The target is Terminal repeat-encoded protein, in a sequence that may be one domain of it: MNQLRILLHDGSSLVLHEDELFNEIVFVLDDFRNDDDYLTIEKDYGRELVLNKGYIVGINVEEADDD

The starting antibody Fv, with heavy chain (H:) and light chain (L:) residues each numbered sequentially along the chain shown: VH: EVKLQQSGAELVKPGASVKLSCTASGFIISRPYIHWVKQRPGQGLEWIGRIRSKQNRIKYDPKFQGKATITVDMYSNIAYLRLTSLTSEDTAVYYCGRFGNKPDKNLWGAGTTVTVSS VL: DIELTQSPSSVPVTLGESVSISCRSSTSLQLSPNMYLLYWFLQRPGQSPQLLIYYASNLYSGVSDRFSGSGSGTDFTLRISRVEAGDFGVYYCLQLGETLTTFGSGTKLEIK

A model of the two together, with the target as the first chain:
Amino acid sequence: MNQLRILLHDGSSLVLHEDELFNEIVFVLDDFRNDDDYLTIEKDYGRELVLNKGYIVGINVEEADDD
Amino acid sequence: EVKLQQSGAELVKPGASVKLSCTASGFIISRPYIHWVKQRPGQGLEWIGRIRSKQNRIKYDPKFQGKATITVDMYSNIAYLRLTSLTSEDTAVYYCGRFGNKPDKNLWGAGTTVTVSS
Amino acid sequence: DIELTQSPSSVPVTLGESVSISCRSSTSLQLSPNMYLLYWFLQRPGQSPQLLIYYASNLYSGVSDRFSGSGSGTDFTLRISRVEAGDFGVYYCLQLGETLTTFGSGTKLEIK
């Protein structure tokens, strides 16, 4: 199973497992690269995580721990 | 209970336009990507484009720029494919679909046949 | 632009045999170390496409384990063991890119 690791300006990370995402991981990367000032990540049940791109250093796709 | 219902067959003249519909049941059509695919008689599948209207994300294959327009009516829960300036090369079956890695994410309409007849 | 070339274009097969179908991409489909944005579909005669494999090697829910996907980078293979009557049709690979999506040229599985 895959996950997103979102590297933040303060050196911390947010980790989102693939199962939390409503849409495919590749589309989150597409959204990060577009001209919007905010990255909106839709989760299951209509919930959203909205991040200011100015505070994101980068996004990495990783293999998640099984445990 | 989750399905995509496509509109009926179309017989149209060259130079006209046609608008095909793809109605979602059991989910909100604006949340996932909805893809449109063309298949000419006896030929393979061609990707036309995709839309995620909740965030206004639309992409087209360059071959269909100016030919196809994909829209969604969020109120009626319908995705549309509009084809303009029809020629015999537009005679095909057109599918709408969604797919992904989750159990409920692979869903396709039955297709709509468009016949362009001179 | 990403091109997907499938081979062979057609393969006659006897029921119960195994067969392999190739898909080659003009560029790497790797998104992360074990993740390739490649999908396999079957289109039976007169039907809509049906997803078989996602991310090159993952079996989609409810699909027979007689289907398996393998490969990496640019070269991918779909294997069908013990071919059954319901397996005949046209197989397509598909790449799901950030910008565009592309179907492969198709491989027709026929009764020999």
């Amino acid at each position: 199973m895959n996950q997103l690791r979102i590297l933040l300006h303060d050196g911390s990370s947010l980790v989102l497992h693939e199962d939390e995402l409503f849409n495919e991981i590749v589309f989150v990367l597409d959204d990060f690269r577009n001209d919007d000032d905010y990255l909106t990540i839709e989760k299951d049940y209509g919930r959203e995580l909205v991040l200011n791109k100015g505070y994101i250093v980068g996004i990495n796709v990783e293999e998640a721990d099984d445990d | 209970e989750v399905k995509l219902q496509q509109s009926g067959a179309e017989l149209v003249k060259p130079g006209a336009s046609v608008k095909l519909s793809c109605t979602a049941s059991g989910f909100i059509i604006s949340r996932p990507y909805i893809h449109w695919v063309k298949q000419r008689p006896g030929q393979g599948l061609e990707w036309i484009g995709r839309i995620r209207s909740k965030q206004n994300r639309i992409k087209y294959d360059p071959k269909f720029q100016g030919k196809a327009t994909i829209t969604v009516d969020m109120y009626s829960n319908i995705a549309y494919l509009r084809l303009t300036s029809l020629t015999s090369e537009d005679t095909a079956v057109y599918y709408c679909g969604r797919f992904g890695n989750k159990p409920d994410k692979n869903l396709w309409g039955a297709g709509t046949t468009v016949t362009v007849s001179s | 632009d990403i091109e997907l070339t499938q081979s062979p274009s057609s393969v006659p097969v006897t029921l119960g045999e195994s067969v392999s179908i190739s898909c080659r991409s003009s560029t790497s489909l790797q998104l992360s170390p074990n993740m390739y944005l490649l999908y396999w579909f079957l289109q039976r005669p007169g039907q809509s496409p049906q997803l078989l494999i996602y991310y090159a090697s993952n079996l989609y829910s409810g699909v027979s384990d007689r289907f398996s996907g393998s490969g990496s980078g640019t070269d991918f293979t779909l294997r069908i063991s013990r071919v059954e009557a319901g397996d005949f049709g046209v197989y397509y690979c598909l790449q799901l890119g950030e910008t565009l999506t592309t179907f492969g040229s198709g491989t027709k599985l026929e009764i020999k």

Every structure and every binding outcome below is computed, and none has been tested in an experiment.

## Step 1: L:Ser32Glu

The first substitution, L:Ser32Glu in CDR-L1, gives a poorer predicted binder than the starting design, which therefore remains the parent sequence. In the parent model L:Ser32 packs against target Val61, and L:Glu32 still does. The losses are next door: L:Leu31 no longer packs on Val61, and L:Asn34 gives up its hydrogen bond to target Glu63. A likely reason is charge, since the new carboxylate sits beside a nonpolar valine in a neighbourhood that already contains an acidic target residue.

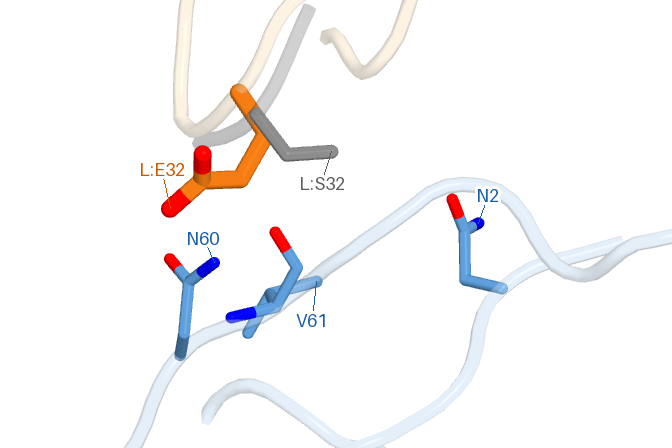
Close-up of L:Ser32Glu with target residues Asn2, Asn60 and Val61; the old side chain is gray, the new one orange and the target blue. In every panel, a dashed line is a polar contact in that particular model; the discussion ignores those that don't recur across predictions.

## Step 2: H:Arg57Asn

In CDR-H2, H:Arg57Asn raises predicted affinity and is carried forward into the parent sequence. H:Arg57 forms salt bridges with target Asp31 and Asp36. H:Asn57 replaces them with hydrogen bonds to Asp30 and Asp31 and packs on Asn34. Its neighbours change too: H:Tyr33 now packs on Asp31 and hydrogen-bonds to it, and H:Arg50 gains a salt bridge with Asp30, while H:Lys54 stops packing on Glu42. The shorter, still polar side chain may leave more room for these neighbours to engage the acidic residues, which would outweigh the loss of one positive charge.

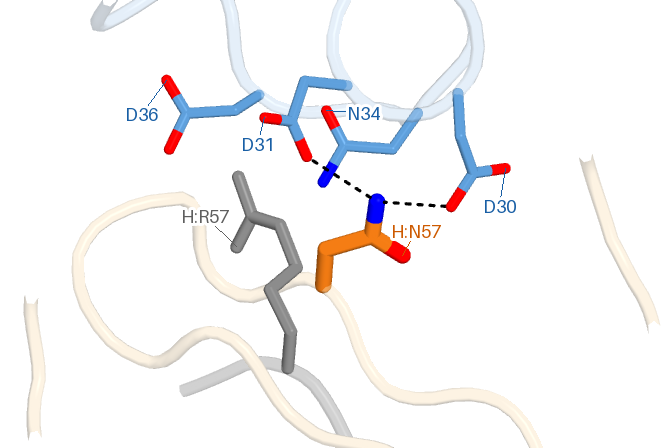
Close-up of H:Arg57Asn with target residues Asp30, Asp31, Asn34 and Asp36.

## Step 3: L:Tyr55Asn

The substitution L:Tyr55Asn, in CDR-L2, is predicted to be tolerated, with essentially no change in affinity; the parent sequence stays as it is. L:Tyr55 hydrogen-bonds to target Glu18 and Glu24, whereas L:Asn55 makes no steady contact with the target. L:Leu31 also loses its packing on Val26 and Val61. So much lost contact might be expected to cost something, and the model does not show why it doesn't. The simplest inference is that these contacts contribute little to the prediction.

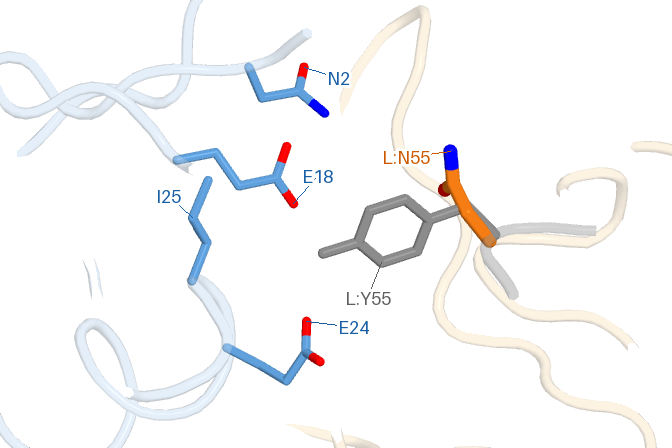
Close-up of L:Tyr55Asn with target residues Asn2, Glu18, Glu24 and Ile25.

## Step 4: H:Gln55Asn

Back in CDR-H2, H:Gln55Asn is predicted to be severely damaging, and the parent sequence is kept. H:Gln55 is a busy residue. Its side chain hydrogen-bonds to target Asn34 and to the backbone of Tyr38 and Thr40, it packs on Asp31, and its own backbone hydrogen-bonds to Asn34. H:Asn55 retains the backbone bond and gains a hydrogen bond to Asp31, but the rest disappears. The adjacent H:Asn56 also loses its backbone hydrogen bond to Asn34 and its hydrogen bond to Asp36, while H:Lys54 regains packing on Glu42. Both side chains end in the same amide, so the shorter reach of asparagine is the probable cause.

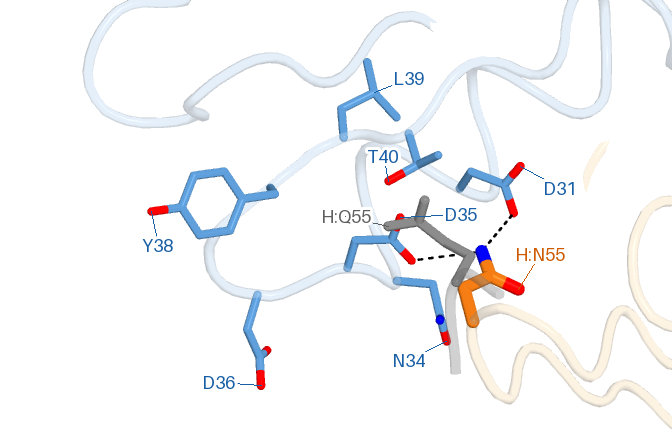
Close-up of H:Gln55Asn with target residues Asp31, Asn34, Asp35, Asp36, Tyr38, Leu39 and Thr40.

## Step 5: L:Met35Val

Predicted affinity is about the same after L:Met35Val in CDR-L1, and the substitution is not carried forward. In the parent sequence L:Met35 makes only slight contact with target Asn2, Ile25 and Val61; L:Val35 keeps a light touch on Asn2 alone. With so little contact at the outset, trimming this nonpolar side chain probably has little to disrupt.

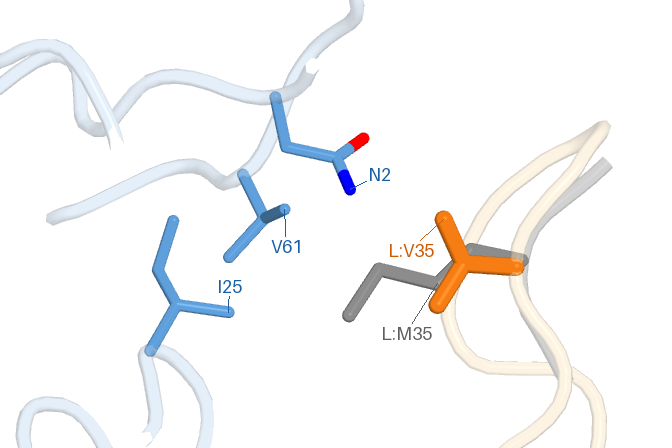
Close-up of L:Met35Val with target residues Asn2, Ile25 and Val61.

## Step 6: H:Tyr33Leu

Predicted affinity falls sharply with H:Tyr33Leu, a CDR-H1 substitution, so the parent sequence is unchanged. H:Tyr33 packs on target Phe27 and Asp31 and hydrogen-bonds to Asp31. H:Leu33 holds on to Phe27 but loses Asp31 altogether. The effect spreads into CDR-H2, where H:Arg52 loses its hydrogen bond to the backbone of Thr40 and its salt bridge with Glu42, and H:Gln55 loses a hydrogen bond to Asn34. Leucine can replace the greasy contact but has no hydroxyl to offer an aspartate, which probably accounts for part of the drop.

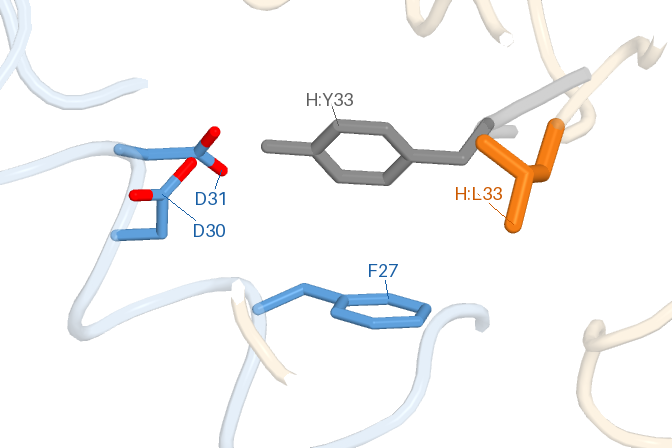
Close-up of H:Tyr33Leu with target residues Phe27, Asp30 and Asp31.

## Step 7: H:Arg52Glu

H:Arg52Glu reverses a charge in CDR-H2 and is a far poorer predicted binder than the parent sequence, which stands. H:Arg52 forms salt bridges with target Asp31 and Glu42 and hydrogen-bonds to the backbone of Thr40; H:Glu52 has no steady contact with the target. Nearby, H:Gln55 exchanges both of its hydrogen bonds to Asn34 for one to Asp31, and H:Tyr33 shifts its packing from Asp31 to Asn23. L:Tyr55 picks up packing on Glu18. Repulsion between the new glutamate and the target's acidic residues is the natural explanation.

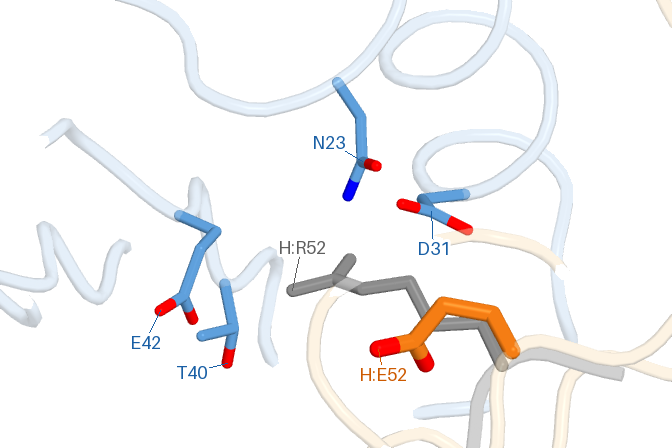
Close-up of H:Arg52Glu with target residues Asn23, Asp31, Thr40 and Glu42.

## Step 8: H:Gln55Arg

A longer, positively charged side chain at the same position tested in step 4, H:Gln55Arg is also predicted to be severely damaging. The parent sequence retains H:Gln55. H:Arg55 packs on and hydrogen-bonds to target Thr40 and forms a salt bridge with Glu48, but the contacts with Asp31, Asn34 and the backbone of Tyr38 are gone. H:Tyr33 loses both its contacts with Asp31 and packs on Asn23 instead, H:Arg52 loses its hydrogen bond to the Thr40 backbone, and L:Tyr55 gains packing on Glu18. It seems that one new charge pair does not compensate for displacing the well-placed glutamine amide.

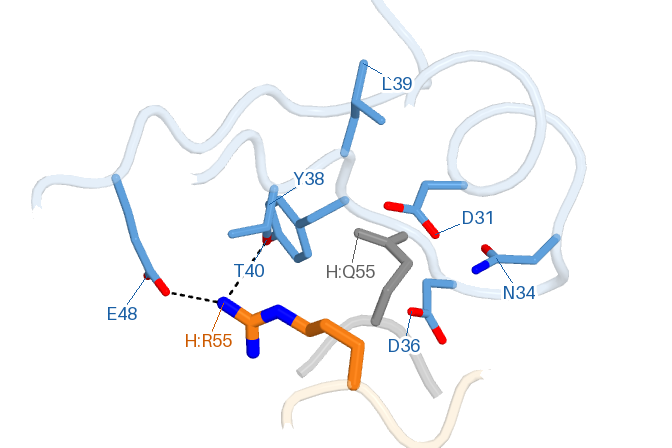
Close-up of H:Gln55Arg with target residues Asp31, Asn34, Asp36, Tyr38, Leu39, Thr40 and Glu48.

## Step 9: H:Gln55His

With H:Gln55His, predicted affinity again falls a long way, and the parent sequence is unaltered. Here the model does not settle on a reliable arrangement for the complex, so there are no new contacts to compare with the network that H:Gln55 makes to target Asp31, Asn34, Tyr38 and Thr40. One tentative reading is that a histidine ring, though polar, cannot stand in for the flexible amide side chain.

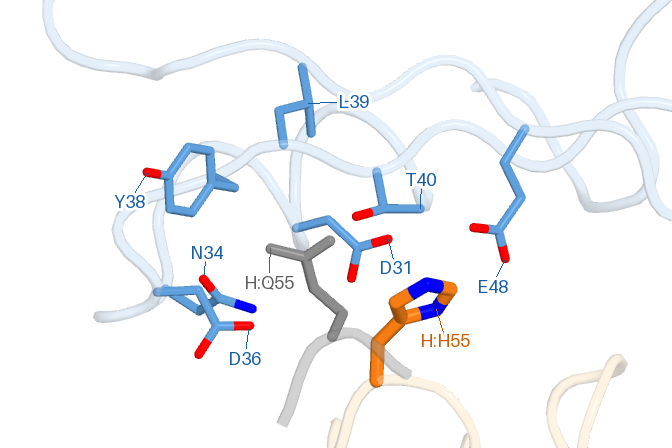
Close-up of H:Gln55His with target residues Asp31, Asn34, Asp36, Tyr38, Leu39, Thr40 and Glu48.

## Step 10: H:Asn57Tyr

H:Asn57Tyr, at the position changed in step 2, is a far poorer predicted binder, and H:Asn57 stays in the parent sequence. H:Asn57 hydrogen-bonds to target Asp30 and Asp31 and packs on Asn34. H:Tyr57 makes plenty of contact of its own, packing on Asp31, Asn34 and Asp36 and hydrogen-bonding to Asp36. Its neighbours pay, however: H:Tyr33 and H:Gln55 stop packing on Asp31, and H:Arg52 loses its hydrogen bond to the Thr40 backbone. The bulk of the aromatic ring probably crowds them.

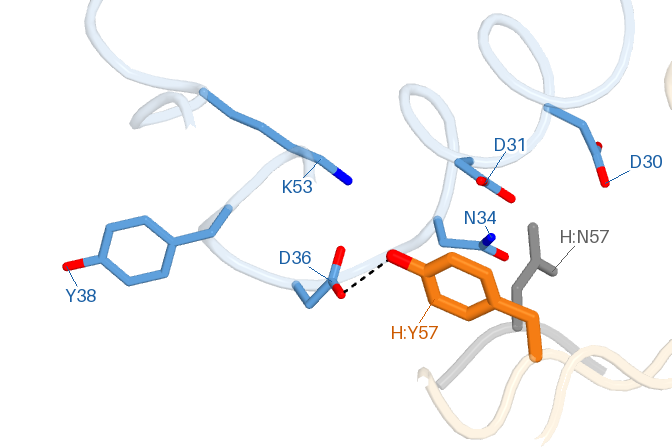
Close-up of H:Asn57Tyr with target residues Asp30, Asp31, Asn34, Asp36, Tyr38 and Lys53.

## Step 11: H:Lys102Asn

In CDR-H3, H:Lys102Asn leaves predicted affinity about level and is not carried forward. On paper the exchange looks costly. H:Lys102 hydrogen-bonds to the backbone of target Asp19 and Leu21, packs on Asp19 and forms a salt bridge with Asp44, while H:Asn102 only grazes Leu21. The one gain is packing of L:Tyr55 on Glu18. The contacts do not explain the level result; perhaps this exposed-looking set of interactions matters less than its number suggests.

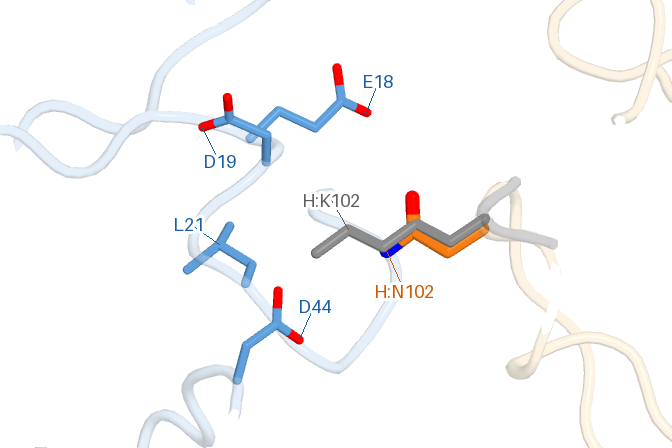
Close-up of H:Lys102Asn with target residues Glu18, Asp19, Leu21 and Asp44.

## Step 12: L:Met35Arg

L:Met35Arg puts a positive charge where step 5 tried a smaller nonpolar group, and it too is predicted to be tolerated without clear gain or loss. The parent sequence keeps L:Met35. The slight contacts of methionine with target Asn2, Ile25 and Val61 give way to a salt bridge between L:Arg35 and Glu18. In addition, L:Ser32 gains a hydrogen bond to Asn2, and H:Gln55 packs on Leu39. Opposite charges attract, yet the new pair brings no predicted benefit, perhaps because the arginine pays to shed its water.

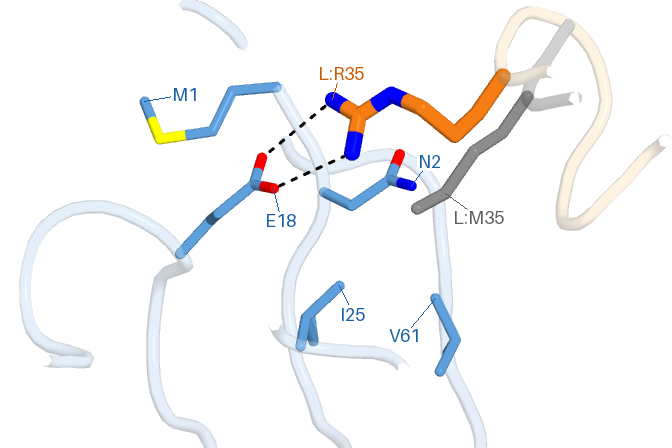
Close-up of L:Met35Arg with target residues Met1, Asn2, Glu18, Ile25 and Val61.

## Step 13: H:Arg52Gln

Neutralizing H:Arg52 with H:Arg52Gln lowers predicted affinity, though less drastically than the glutamate of step 7; the parent sequence holds. The salt bridges to target Asp31 and Glu42 and the hydrogen bond to the Thr40 backbone are lost, and H:Gln52 has only faint contact with Asn23 and Glu42. H:Tyr33 and H:Gln55 stop packing on Asp31, and H:Gln55 loses its backbone hydrogen bond to Asn34. H:Tyr33 gains packing on Asn23, as does H:Lys54 on Glu42. Glutamine is polar but uncharged, so it plausibly forfeits the attraction without adding repulsion.

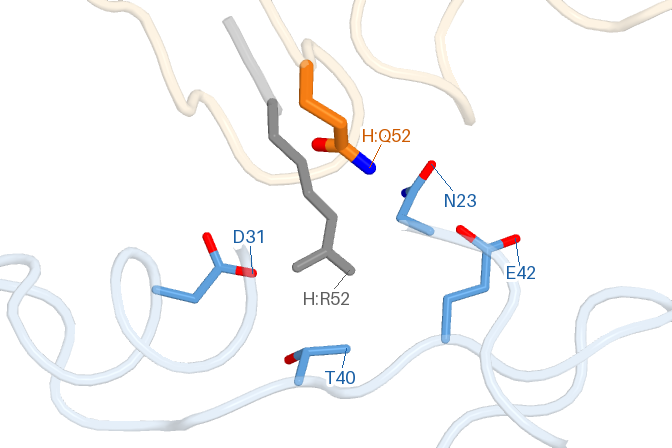
Close-up of H:Arg52Gln with target residues Asn23, Asp31, Thr40 and Glu42.

## Step 14: H:Asn57Ile

The nonpolar H:Asn57Ile is predicted to be severely damaging, and the parent sequence keeps its asparagine. No dependable model of the complex emerges, so the new contacts cannot be read. What is known is what asparagine supplies: hydrogen bonds to target Asp30 and Asp31, and packing on Asn34. Isoleucine's side chain cannot hydrogen-bond, which makes it a poor match for two aspartates.

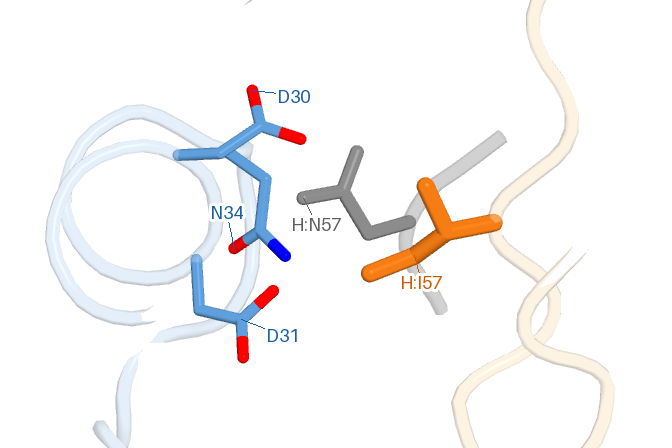
Close-up of H:Asn57Ile with target residues Asp30, Asp31 and Asn34.

## Step 15: H:Asn57His

Polar but larger than asparagine, the histidine of H:Asn57His also makes a far poorer predicted binder, and the parent sequence is retained. H:His57 hydrogen-bonds to target Asp31, Asn34 and Asp36 and packs on Asp31, giving up Asp30. Around it the pattern of step 10 returns: H:Tyr33 and H:Gln55 no longer pack on Asp31, and H:Arg52 loses the Thr40 backbone, although H:Gln55 now packs on Thr40. Ring size, rather than any lack of polarity, seems the likelier problem.

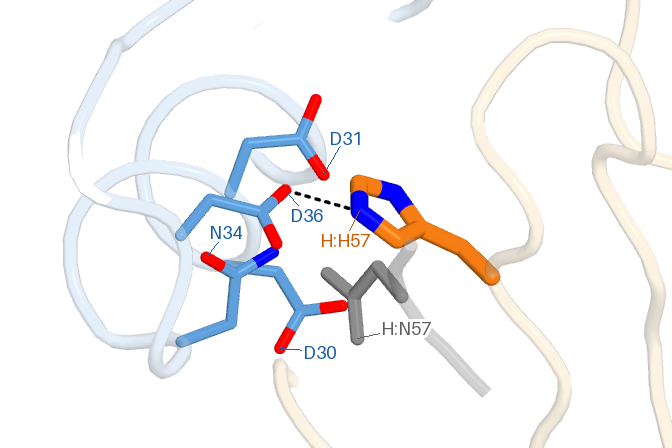
Close-up of H:Asn57His with target residues Asp30, Asp31, Asn34 and Asp36.

## Step 16: H:Pro32Ala

H:Pro32Ala, in CDR-H1, is predicted to be advantageous and joins H:Asn57 in the parent sequence. H:Pro32 packs on target Phe22, while the smaller H:Ala32 makes only light contact with Phe22 and Asn23. Other residues take over: H:Phe27 now packs on Phe22, and H:Tyr33 packs on Asn23 and hydrogen-bonds to the backbone of target Phe27. In return, H:Tyr33 stops packing on Asp31 and L:Tyr55 loses its hydrogen bond to Glu24. Removing the rigid proline ring may let the loop settle more favourably.

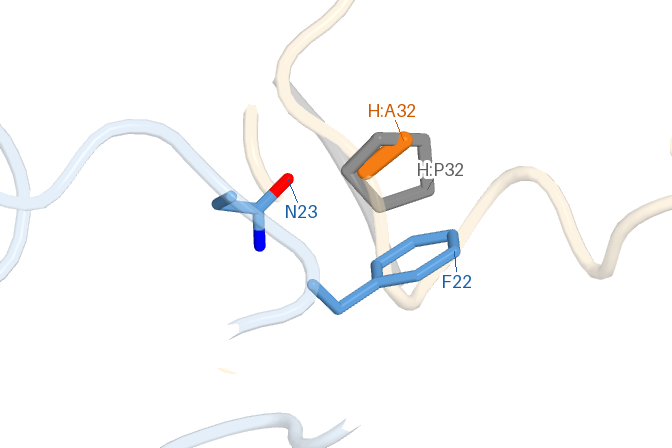
Close-up of H:Pro32Ala with target residues Phe22 and Asn23.

## Step 17: L:Tyr36Asp

L:Tyr36Asp, in CDR-L1, leaves predicted affinity essentially unchanged, and the parent sequence is kept. Neither L:Tyr36 nor L:Asp36 has a steady contact with the target, so a swap of an aromatic residue for an acidic one has little direct means of affecting the interface.

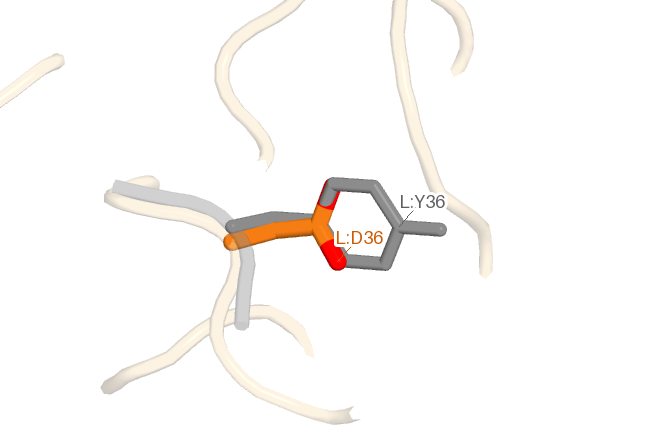
Close-up of L:Tyr36Asp, with no target residue close enough to be drawn.

## The resulting design

The best design is the parent sequence from step 16, carrying H:Pro32Ala/H:Arg57Asn. It is a far better predicted binder than the starting design.

The final heavy and light chains: VH: EVKLQQSGAELVKPGASVKLSCTASGFIISRAYIHWVKQRPGQGLEWIGRIRSKQNNIKYDPKFQGKATITVDMYSNIAYLRLTSLTSEDTAVYYCGRFGNKPDKNLWGAGTTVTVSS VL: DIELTQSPSSVPVTLGESVSISCRSSTSLQLSPNMYLLYWFLQRPGQSPQLLIYYASNLYSGVSDRFSGSGSGTDFTLRISRVEAGDFGVYYCLQLGETLTTFGSGTKLEIK

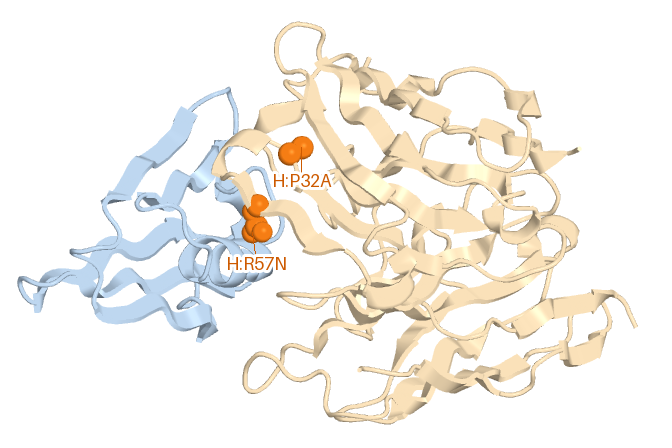
The whole final complex, with the target pale blue, the binder pale orange and the side chains that differ from the start shown as orange spheres.

## What this target wants from a binder

The predictions favor a heavy chain that meets the target's acidic surface, around Asp30, Asp31, Asp36 and Glu42, with a precise mix of charge and polarity. Position H:52 calls for a positive side chain: neutral glutamine is poorer and negative glutamate far poorer. Position H:55 favors glutamine itself, since a shorter amide, an arginine and a histidine all fare far worse. Position H:57 favors a small polar side chain. Asparagine outperforms arginine there, and tyrosine, histidine and isoleucine are all strongly disfavored, so more contact at that position is no guarantee of better predicted binding.

In CDR-H1, H:33 favors tyrosine, which combines an aromatic ring for target Phe27 with a hydroxyl for polar contacts; leucine supplies only the first. At H:32, small alanine is preferred to proline, possibly because it allows H:Phe27 and H:Tyr33 to engage better.

The light chain appears more forgiving at L:35, L:36 and L:55, where the substitutions tried change little, as does H:102 in CDR-H3. An acidic residue at L:32, near target Val61 and Glu63, is best avoided. Other modelled contacts, such as those of H:Arg31, H:Arg50 and L:Glu98, were never varied, so their importance remains open.